Q: The target is a ZrgA family zinc uptake protein from Gemmatimonas sp.

Target sequence: MRTLRRAFAAMVMSFAARAEAQHTHGEAQLDIGIDGTSGAMELRIPGDDLYGFEHQPRTAVERAKRDSVVAKLRSQVSSLVRFDAAFGCAVTPGPVRFSAGKHVEVSARYTFSCRRAPIGRDIRFGVTSVFPSVHILRVQLVTDTAQLNTTITDDKGVIRP

Starting minibinder: MPPEWLDIEYRDADGRPRRARFPSQAPISPFQRQLFAFFLRVLGPLGRRLVRRQIRRRARRAR

Computed backbone of the complex, before any changes:
């Protein structure tokens, strides 16, 4: 059985250095930070992958589409990211933000708190099922000792911190 | 005793460069720095409070 020792941090270990890569159709980015029993997550998805336009909403129909996506991002977090039940995690949705500029990107933020540090077991992802137009989810996970990256293309993909 | 500071550079939610300064006697690893920069970007004012708390906790454990 092969070990997982080939995981690479692709570049510099800065979340900010990766922001410009978010313009690829069908791709979303999920950043996860775990510090002990708590942490935060940020899911970033291009607007056209969620509601079919990249500009700020201008019409009532466009605003309704955006509001539906926001509601989904806030209400379905346990389907988007699943920690192992043994850790006793609770995830709280935070604000959903929309980038300024030419190409709107949606950023959903979450905090979590667990009874035990969520390390050593698989984290699972349902982003591609909740948002079928997202074909690729790129995950970066940082702890106080490690950085991990993986690419998720279906519900079976995992990352183990 | 000389003052000791930890400066954490990060990009905020709008991509603008920022710096947060914390009193600290103990160095942090590059992974801890990256993790704290992430919290500062994603959580705003709450992130600053969490990072400050974690820096203090780690300093006590390092003694």

A: Every structure and binding outcome here is a prediction, with no measured affinity behind it.

Q: The first step makes F31R, Q32V, R41Q and R58A. Binder Phe31 lies along target residues Asp144 to Gln147, and binder Gln32 against target Asp144. The binder's Arg41 forms salt bridges with target Asp31 and Glu42, its Arg58 with target Asp35 and Asp144. What happens?

A: A large predicted loss, so the start remains the incumbent, the design to beat. Binder Arg31 and Val32 still meet the target loop, but Gln41 offers only a hydrogen bond to target Glu42, and the new alanine has no steady partner. Losing salt bridges to this acidic surface is a plausible cause.

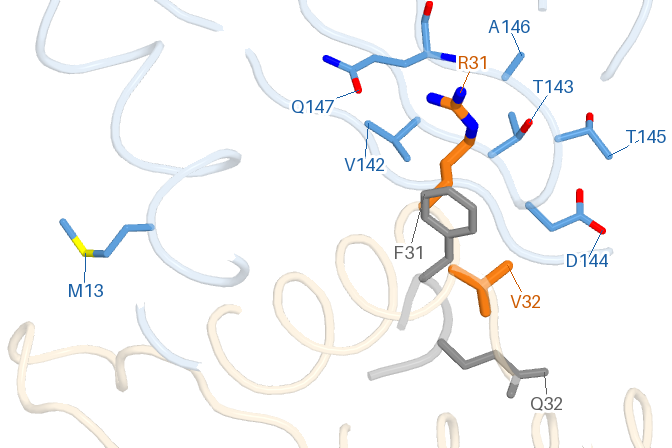
F31R and Q32V near target Asp144 to Gln147, with old side chains gray, new ones orange and target residues blue. Throughout, dashed lines are the polar contacts of just the one model drawn; a bond that most other predictions lack is treated as absent in the text.

Q: What about A13L, P30G, F36W and R41Y? The alanine grazes target Arg97 and Arg109, the proline has no steady contact, the phenylalanine brushes target Asp35, and the arginine holds its salt bridges.

A: Predicted binding is far weaker, and the binder cannot be placed reliably. Removing binder Arg41's charge may contribute.

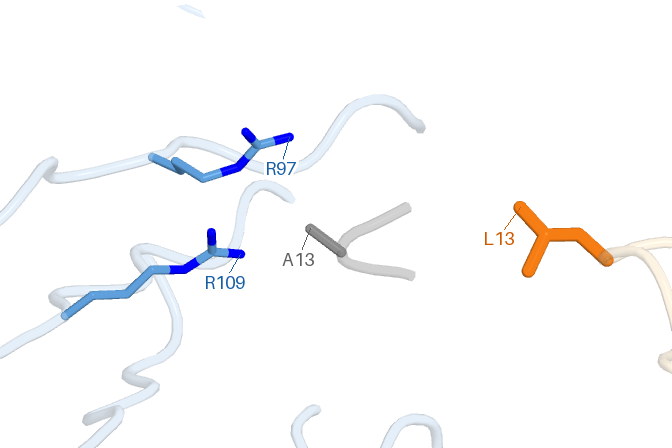
A13L beside target Arg97 and Arg109, overlaid on the incumbent's pose.

Q: And F31R and R58A with L43F, where binder Leu43 rests on target Ala40 and Thr111?

A: It comes out far behind in the prediction, with no settled position. Binder Arg41 is intact here, so suspicion falls on the missing Arg58 or the bulkier phenylalanine.

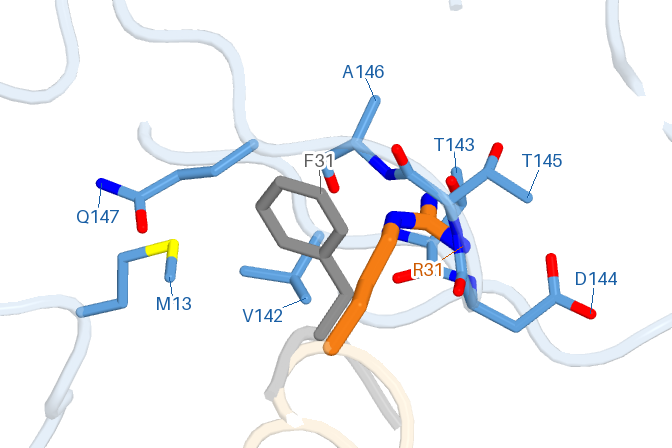
F31R near target Asp144 to Gln147, superimposed on the incumbent.

Q: How do S29W, L35Y and R41L fare? Besides the bridging arginine, they replace a serine hydrogen-bonded to target Asp144's backbone and a leucine nestled between target Gly33 to Asp35 and Val142 to Asp144.

A: The variant is much less likely to bind, by the model, and its placement is uncertain. Tyrosine may not fit the leucine's niche.

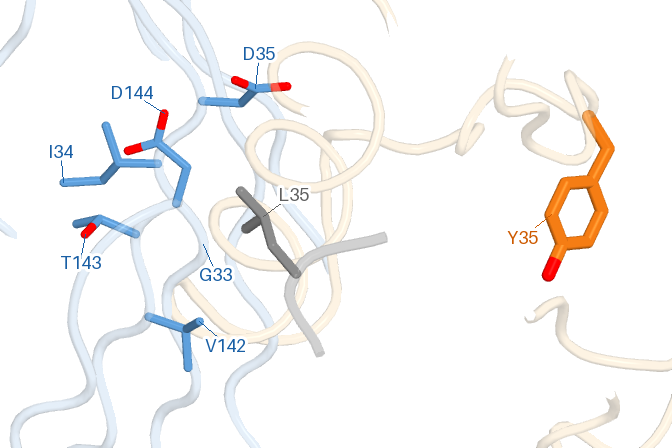
L35Y among target Gly33, Ile34 and Val142, overlaid on the incumbent's pose.

Q: Suppose F31R, Q32V and R58A come with P3E, at a binder loop position lacking steady contact?

A: It scores far below the incumbent. The glutamate finds no partner, binder Arg31 and Val32 still touch the target loop, and hydrogen bonds to target Asp144 and Gln147 disappear. Every variant with R58A loses heavily, which suggests its salt bridges matter, though it is never tested alone.

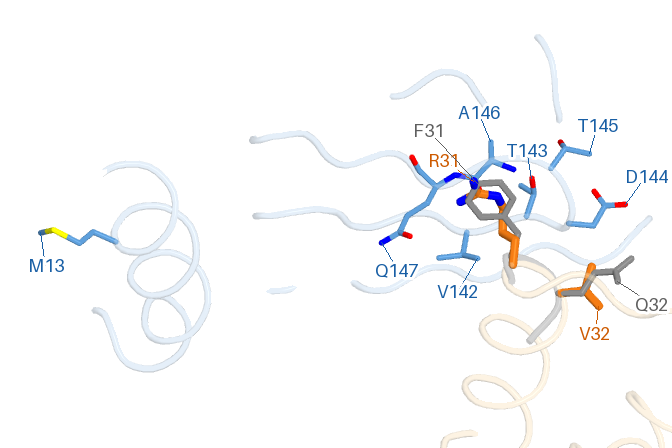
F31R and Q32V beside target Thr143 to Ala146.

Q: Next come L35F, F39Q and V42N. The leucine fills its niche, binder Phe39 covers target Gly33, Asp35, Gly39 and Ala40, and binder Val42 leans on target Glu42 and Arg109.

A: The predicted loss is large, and no dependable pose emerges. Glycine and alanine leave a flat patch on the target's strands, which polar replacements probably cover poorly.

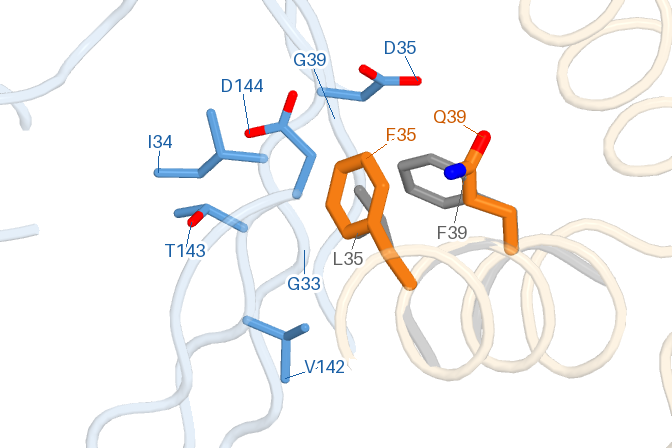
L35F and F39Q near target Gly33, Asp35 and Gly39, superimposed on the incumbent.

Q: What of F31R, Q32K, F36Y and I55L? Binder Phe31 and Gln32 meet the target's Asp144 loop, binder Phe36 skims target Asp35, and the isoleucine has no steady contact.

A: A predicted gain, and all four edits pass into the new incumbent. Binder Lys32 forms salt bridges with target Asp35 and Asp144, binder Tyr36 and Gln54 hydrogen-bond to target Asp35, and the new arginine lies along target Val142 to Ala146. Positive charge and a hydroxyl beside these carboxylates probably outweigh the hydrogen bonds lost elsewhere, although no single edit can take the credit.

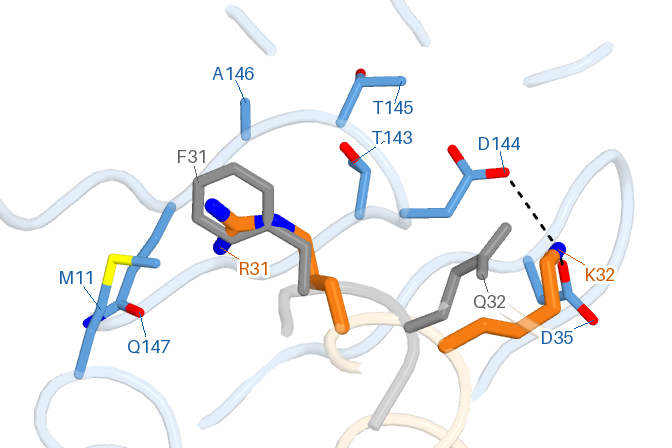
F31R and Q32K with target Asp35 and Thr143 to Gln147.

Q: From there, what do P30H, F39L and R41L do? The proline has no steady partner, the phenylalanine covers the flat patch, and the arginine pairs with target Glu42.

A: Predicted binding is much weaker, with no trustworthy pose. Giving up both the ring and the charge may be responsible.

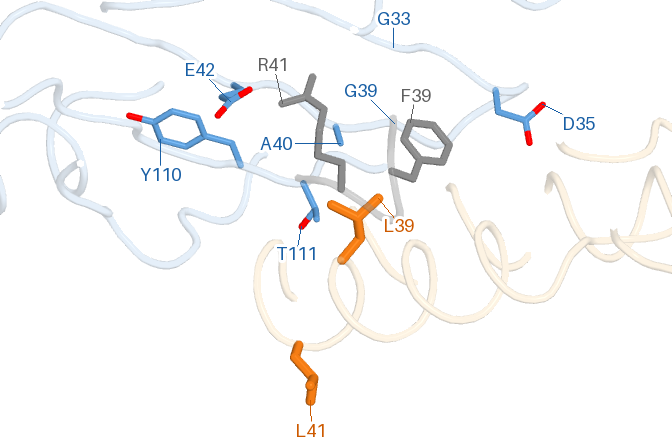
R41L and F39L near target Gly33, Ala40 and Glu42, overlaid on the incumbent's pose.

Q: And D14N, R31E, L50I and R57Q? Binder Asp14 now lacks steady contact, Arg31 follows the target loop, and binder Leu50 and Arg57 lightly touch the region around target Ser38.

A: This scores far below the incumbent. The asparagine hydrogen-bonds to target Arg97, but the glutamate keeps only target Thr145 and Ala146, and binder Lys32 loses its salt bridges. An acid near target Asp144 is probably repelled.

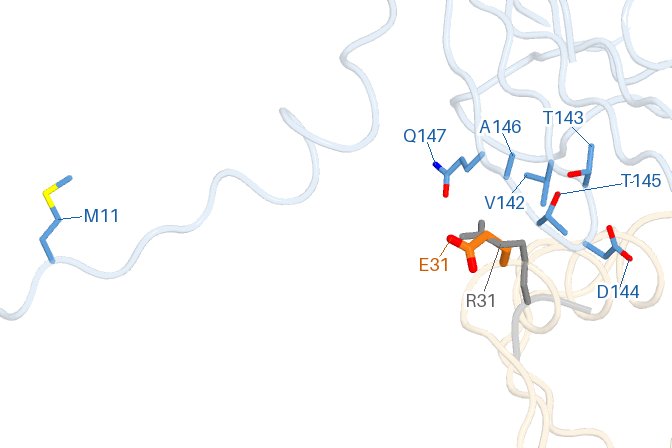
R31E beside target Asp144, Thr145 and Ala146.

Q: Consider K32R, Q34S, F38D and R41M. The lysine and arginine hold salt bridges, the glutamine grazes target Val12 and Phe15, and binder Phe38 sits on target Phe15, Asp31, Gly33 and Ala40.

A: By the model, it is far less likely to bind, and no clear arrangement appears. One likely problem is trading an aromatic ring for a carboxylate next to target Asp31.

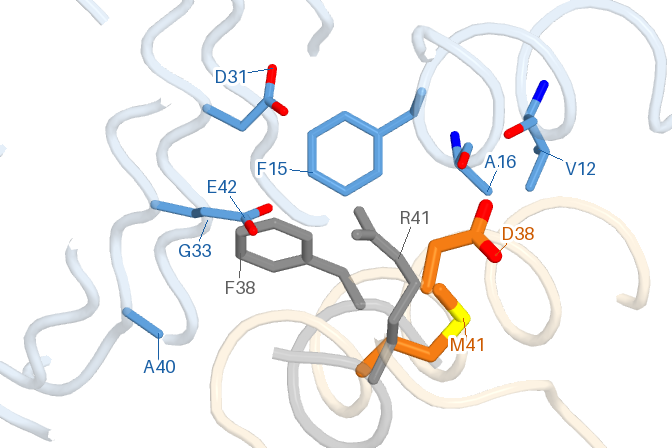
F38D and R41M near target Phe15, Asp31 and Glu42, superimposed on the incumbent.

Q: How about F39V, R41N and Q54R? These replace the ring on the flat patch, the partner of target Glu42, and a glutamine hydrogen-bonded to target Asp35's side chain and backbone.

A: A large predicted loss, without a reliable pose. Valine may cover too little of the patch, while the other edits disturb polar pairings.

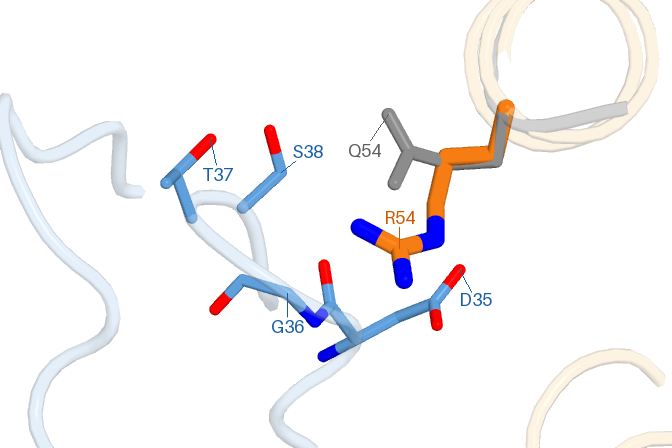
Q54R near target Asp35 to Ser38, overlaid on the incumbent's pose.

Q: What follows from K32R, L35H and L50R? Binder Lys32 bridges target Asp35 and Asp144, binder Leu35 occupies its niche, and binder Leu50 brushes target Ser38 and Gly39.

A: The variant falls far behind in the prediction. Binder Arg32 keeps target Asp144, binder His35 hydrogen-bonds to target Ile34's backbone, and binder Arg50 pairs with target Asp35. Yet the pose shifts and binder Tyr36 loses its hold, so the new polar contacts apparently cannot replace the original fit.

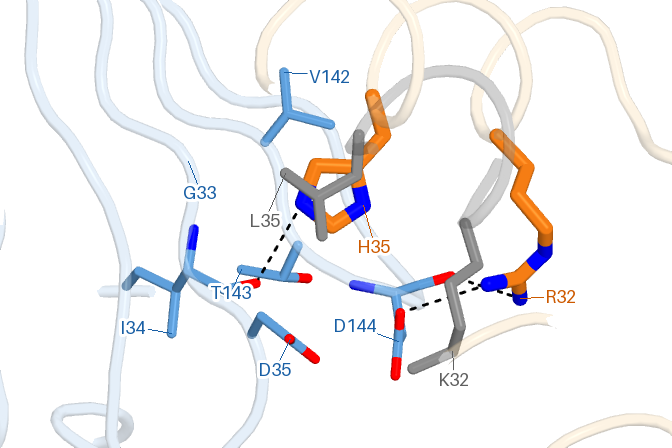
L35H and K32R with target Ile34, Asp35 and Asp144.

Q: And K32F, L35M, Y36A and F39S, replacing those same lysine and niche residues, the tyrosine bonded to target Asp35, and the ring on the flat patch?

A: Predicted binding is about level, and the incumbent stays. The binder adopts a different pose: the methionine meets target Gln147, the serine grazes target Val142, and the other new residues have no steady contact. These contacts do not explain the tie.

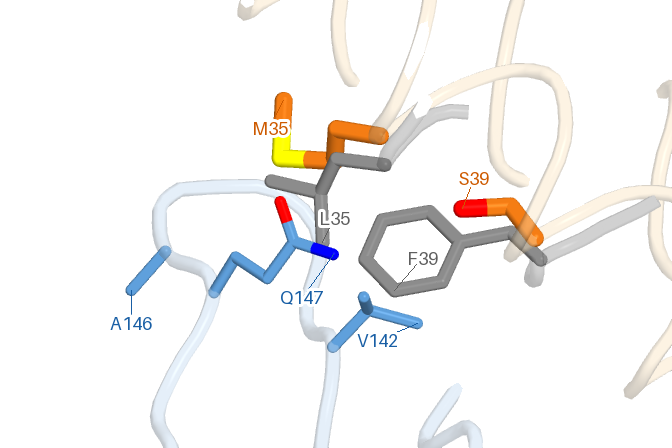
L35M and F39S near target Val142, Ala146 and Gln147, with the old binder laid onto the new pose.

Q: What about L35A, Y36L, F39L and R41L, at the residues meeting the niche, target Asp35, the flat patch and target Glu42?

A: It scores far below the incumbent and cannot be positioned with confidence. All the replacements are nonpolar, which suggests greasiness is no substitute for shape and polar pairing.

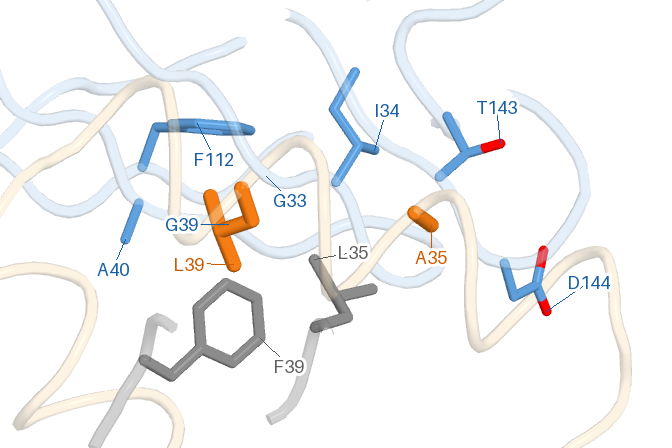
L35A and F39L near target Gly33, Ile34 and Ala40, superimposed on the incumbent.

Q: Take R31Y, F39E and L43G. The old residues lie on the target's Asp144 loop, its flat patch, and its Ala40 and Thr111, respectively.

A: Predicted binding is far weaker. The tyrosine still meets the loop, but the glutamate sits close to target Asp35, binder Tyr36 loses that partner, and the glycine scarcely reaches target Thr111. Repulsion and lost packing are the likely costs.

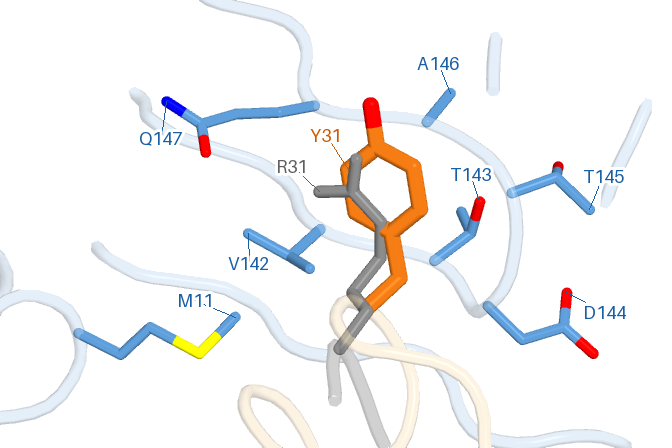
R31Y beside target Asp144, Thr145 and Ala146.

Q: How do F39Y, R41K and L43M compare, at the flat patch, target Glu42, and target Ala40 and Thr111?

A: They bring a large predicted loss, although most contacts survive. The tyrosine no longer covers target Gly33, and the lysine keeps target Glu42 but approaches the positive target Arg44. Even similar side chains may miss the geometry needed here.

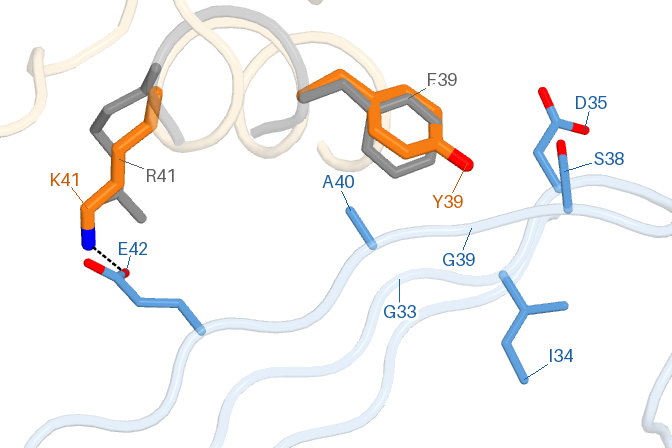
F39Y and R41K with target Gly33, Asp35, Ala40 and Glu42.

Q: And P30F, Q34Y and Q54H? The proline lacks a partner, binder Gln34 skims target Val12 and Phe15, and binder Gln54 hydrogen-bonds to target Asp35.

A: This is much less likely to bind, by the model. The phenylalanine finds no partner, the tyrosine meets target Phe15, Val142 and Gln140, and the histidine bonds to target Asp35 and Ser38. Binder Tyr36 loses some packing, but the contacts hardly account for such a drop.

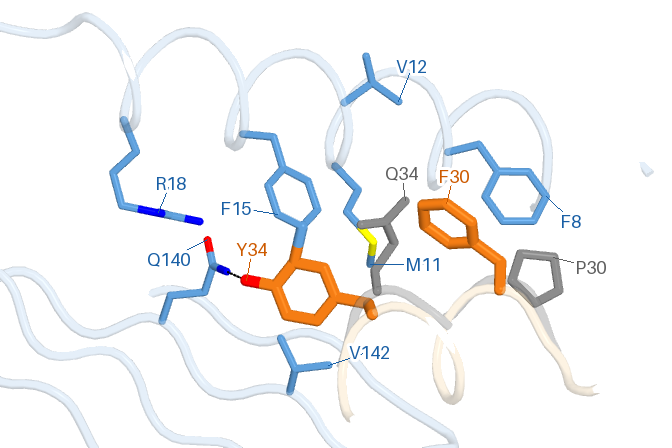
Q34Y and P30F near target Phe15, Gln140 and Val142.

Q: What do A13D, K32R and L50M give? The alanine grazes target Arg97 and Arg109, the lysine bridges target Asp35 and Asp144, and the leucine just reaches target Ser38 and Gly39.

A: The variant comes out ahead in the prediction and becomes the incumbent. Binder Asp13 forms salt bridges with those target arginines, and binder Met50 settles onto target Ser38 and Gly39. Binder Arg32 keeps target Asp144, while binder Arg58 takes up target Asp35. Matching the basic patch and packing more closely probably help, though their shares cannot be separated.

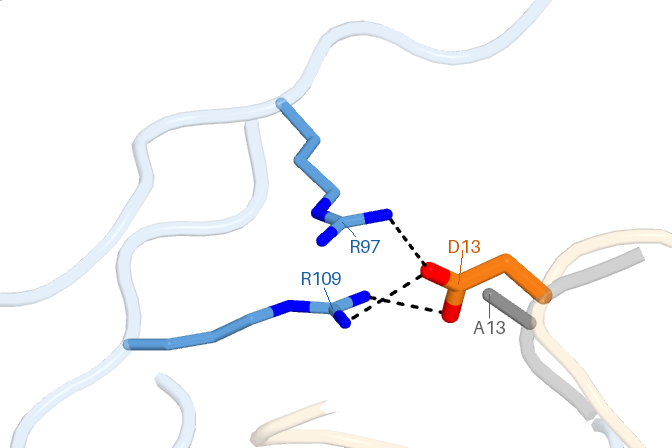
A13D with target Arg97 and Arg109.

Q: Which design is best overall?

A: That one, with predicted binding far stronger than the start's. It carries A13D, F31R, Q32R, F36Y, L50M and I55L.

Final sequence: MPPEWLDIEYRDDDGRPRRARFPSQAPISPRRRQLYAFFLRVLGPLGRRMVRRQLRRRARRAR

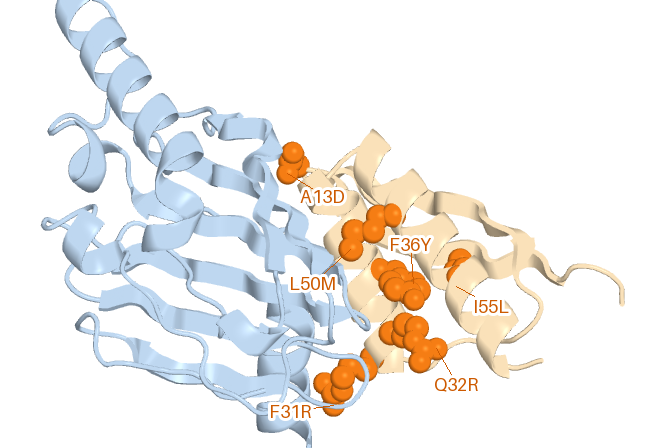
The final complex, with the target pale blue, the binder pale orange and side chains that differ from the start as orange spheres.

Q: What does this target want from a binder?

A: The predictions favor a nonpolar helix face, binder Leu35, Phe38, Phe39, Val42 and Leu43, fitted to the strands around target Gly33 and Ala40. Around it they favor matched charges: binder Arg32 and Arg58 at target Asp144 and Asp35, binder Arg41 at target Glu42, and binder Asp13 at target Arg97 and Arg109. The binder's Tyr36 and Gln54 supply hydrogen bonds to target Asp35, while the long side chains of its Arg31 and Met50 pack at the edges.

They disfavor acids at binder positions 31, 38 and 39, removing binder Arg41 or Arg58, and, in this pose, reshaping the nonpolar face. Because the edits always come in groups, each of these preferences is an inference.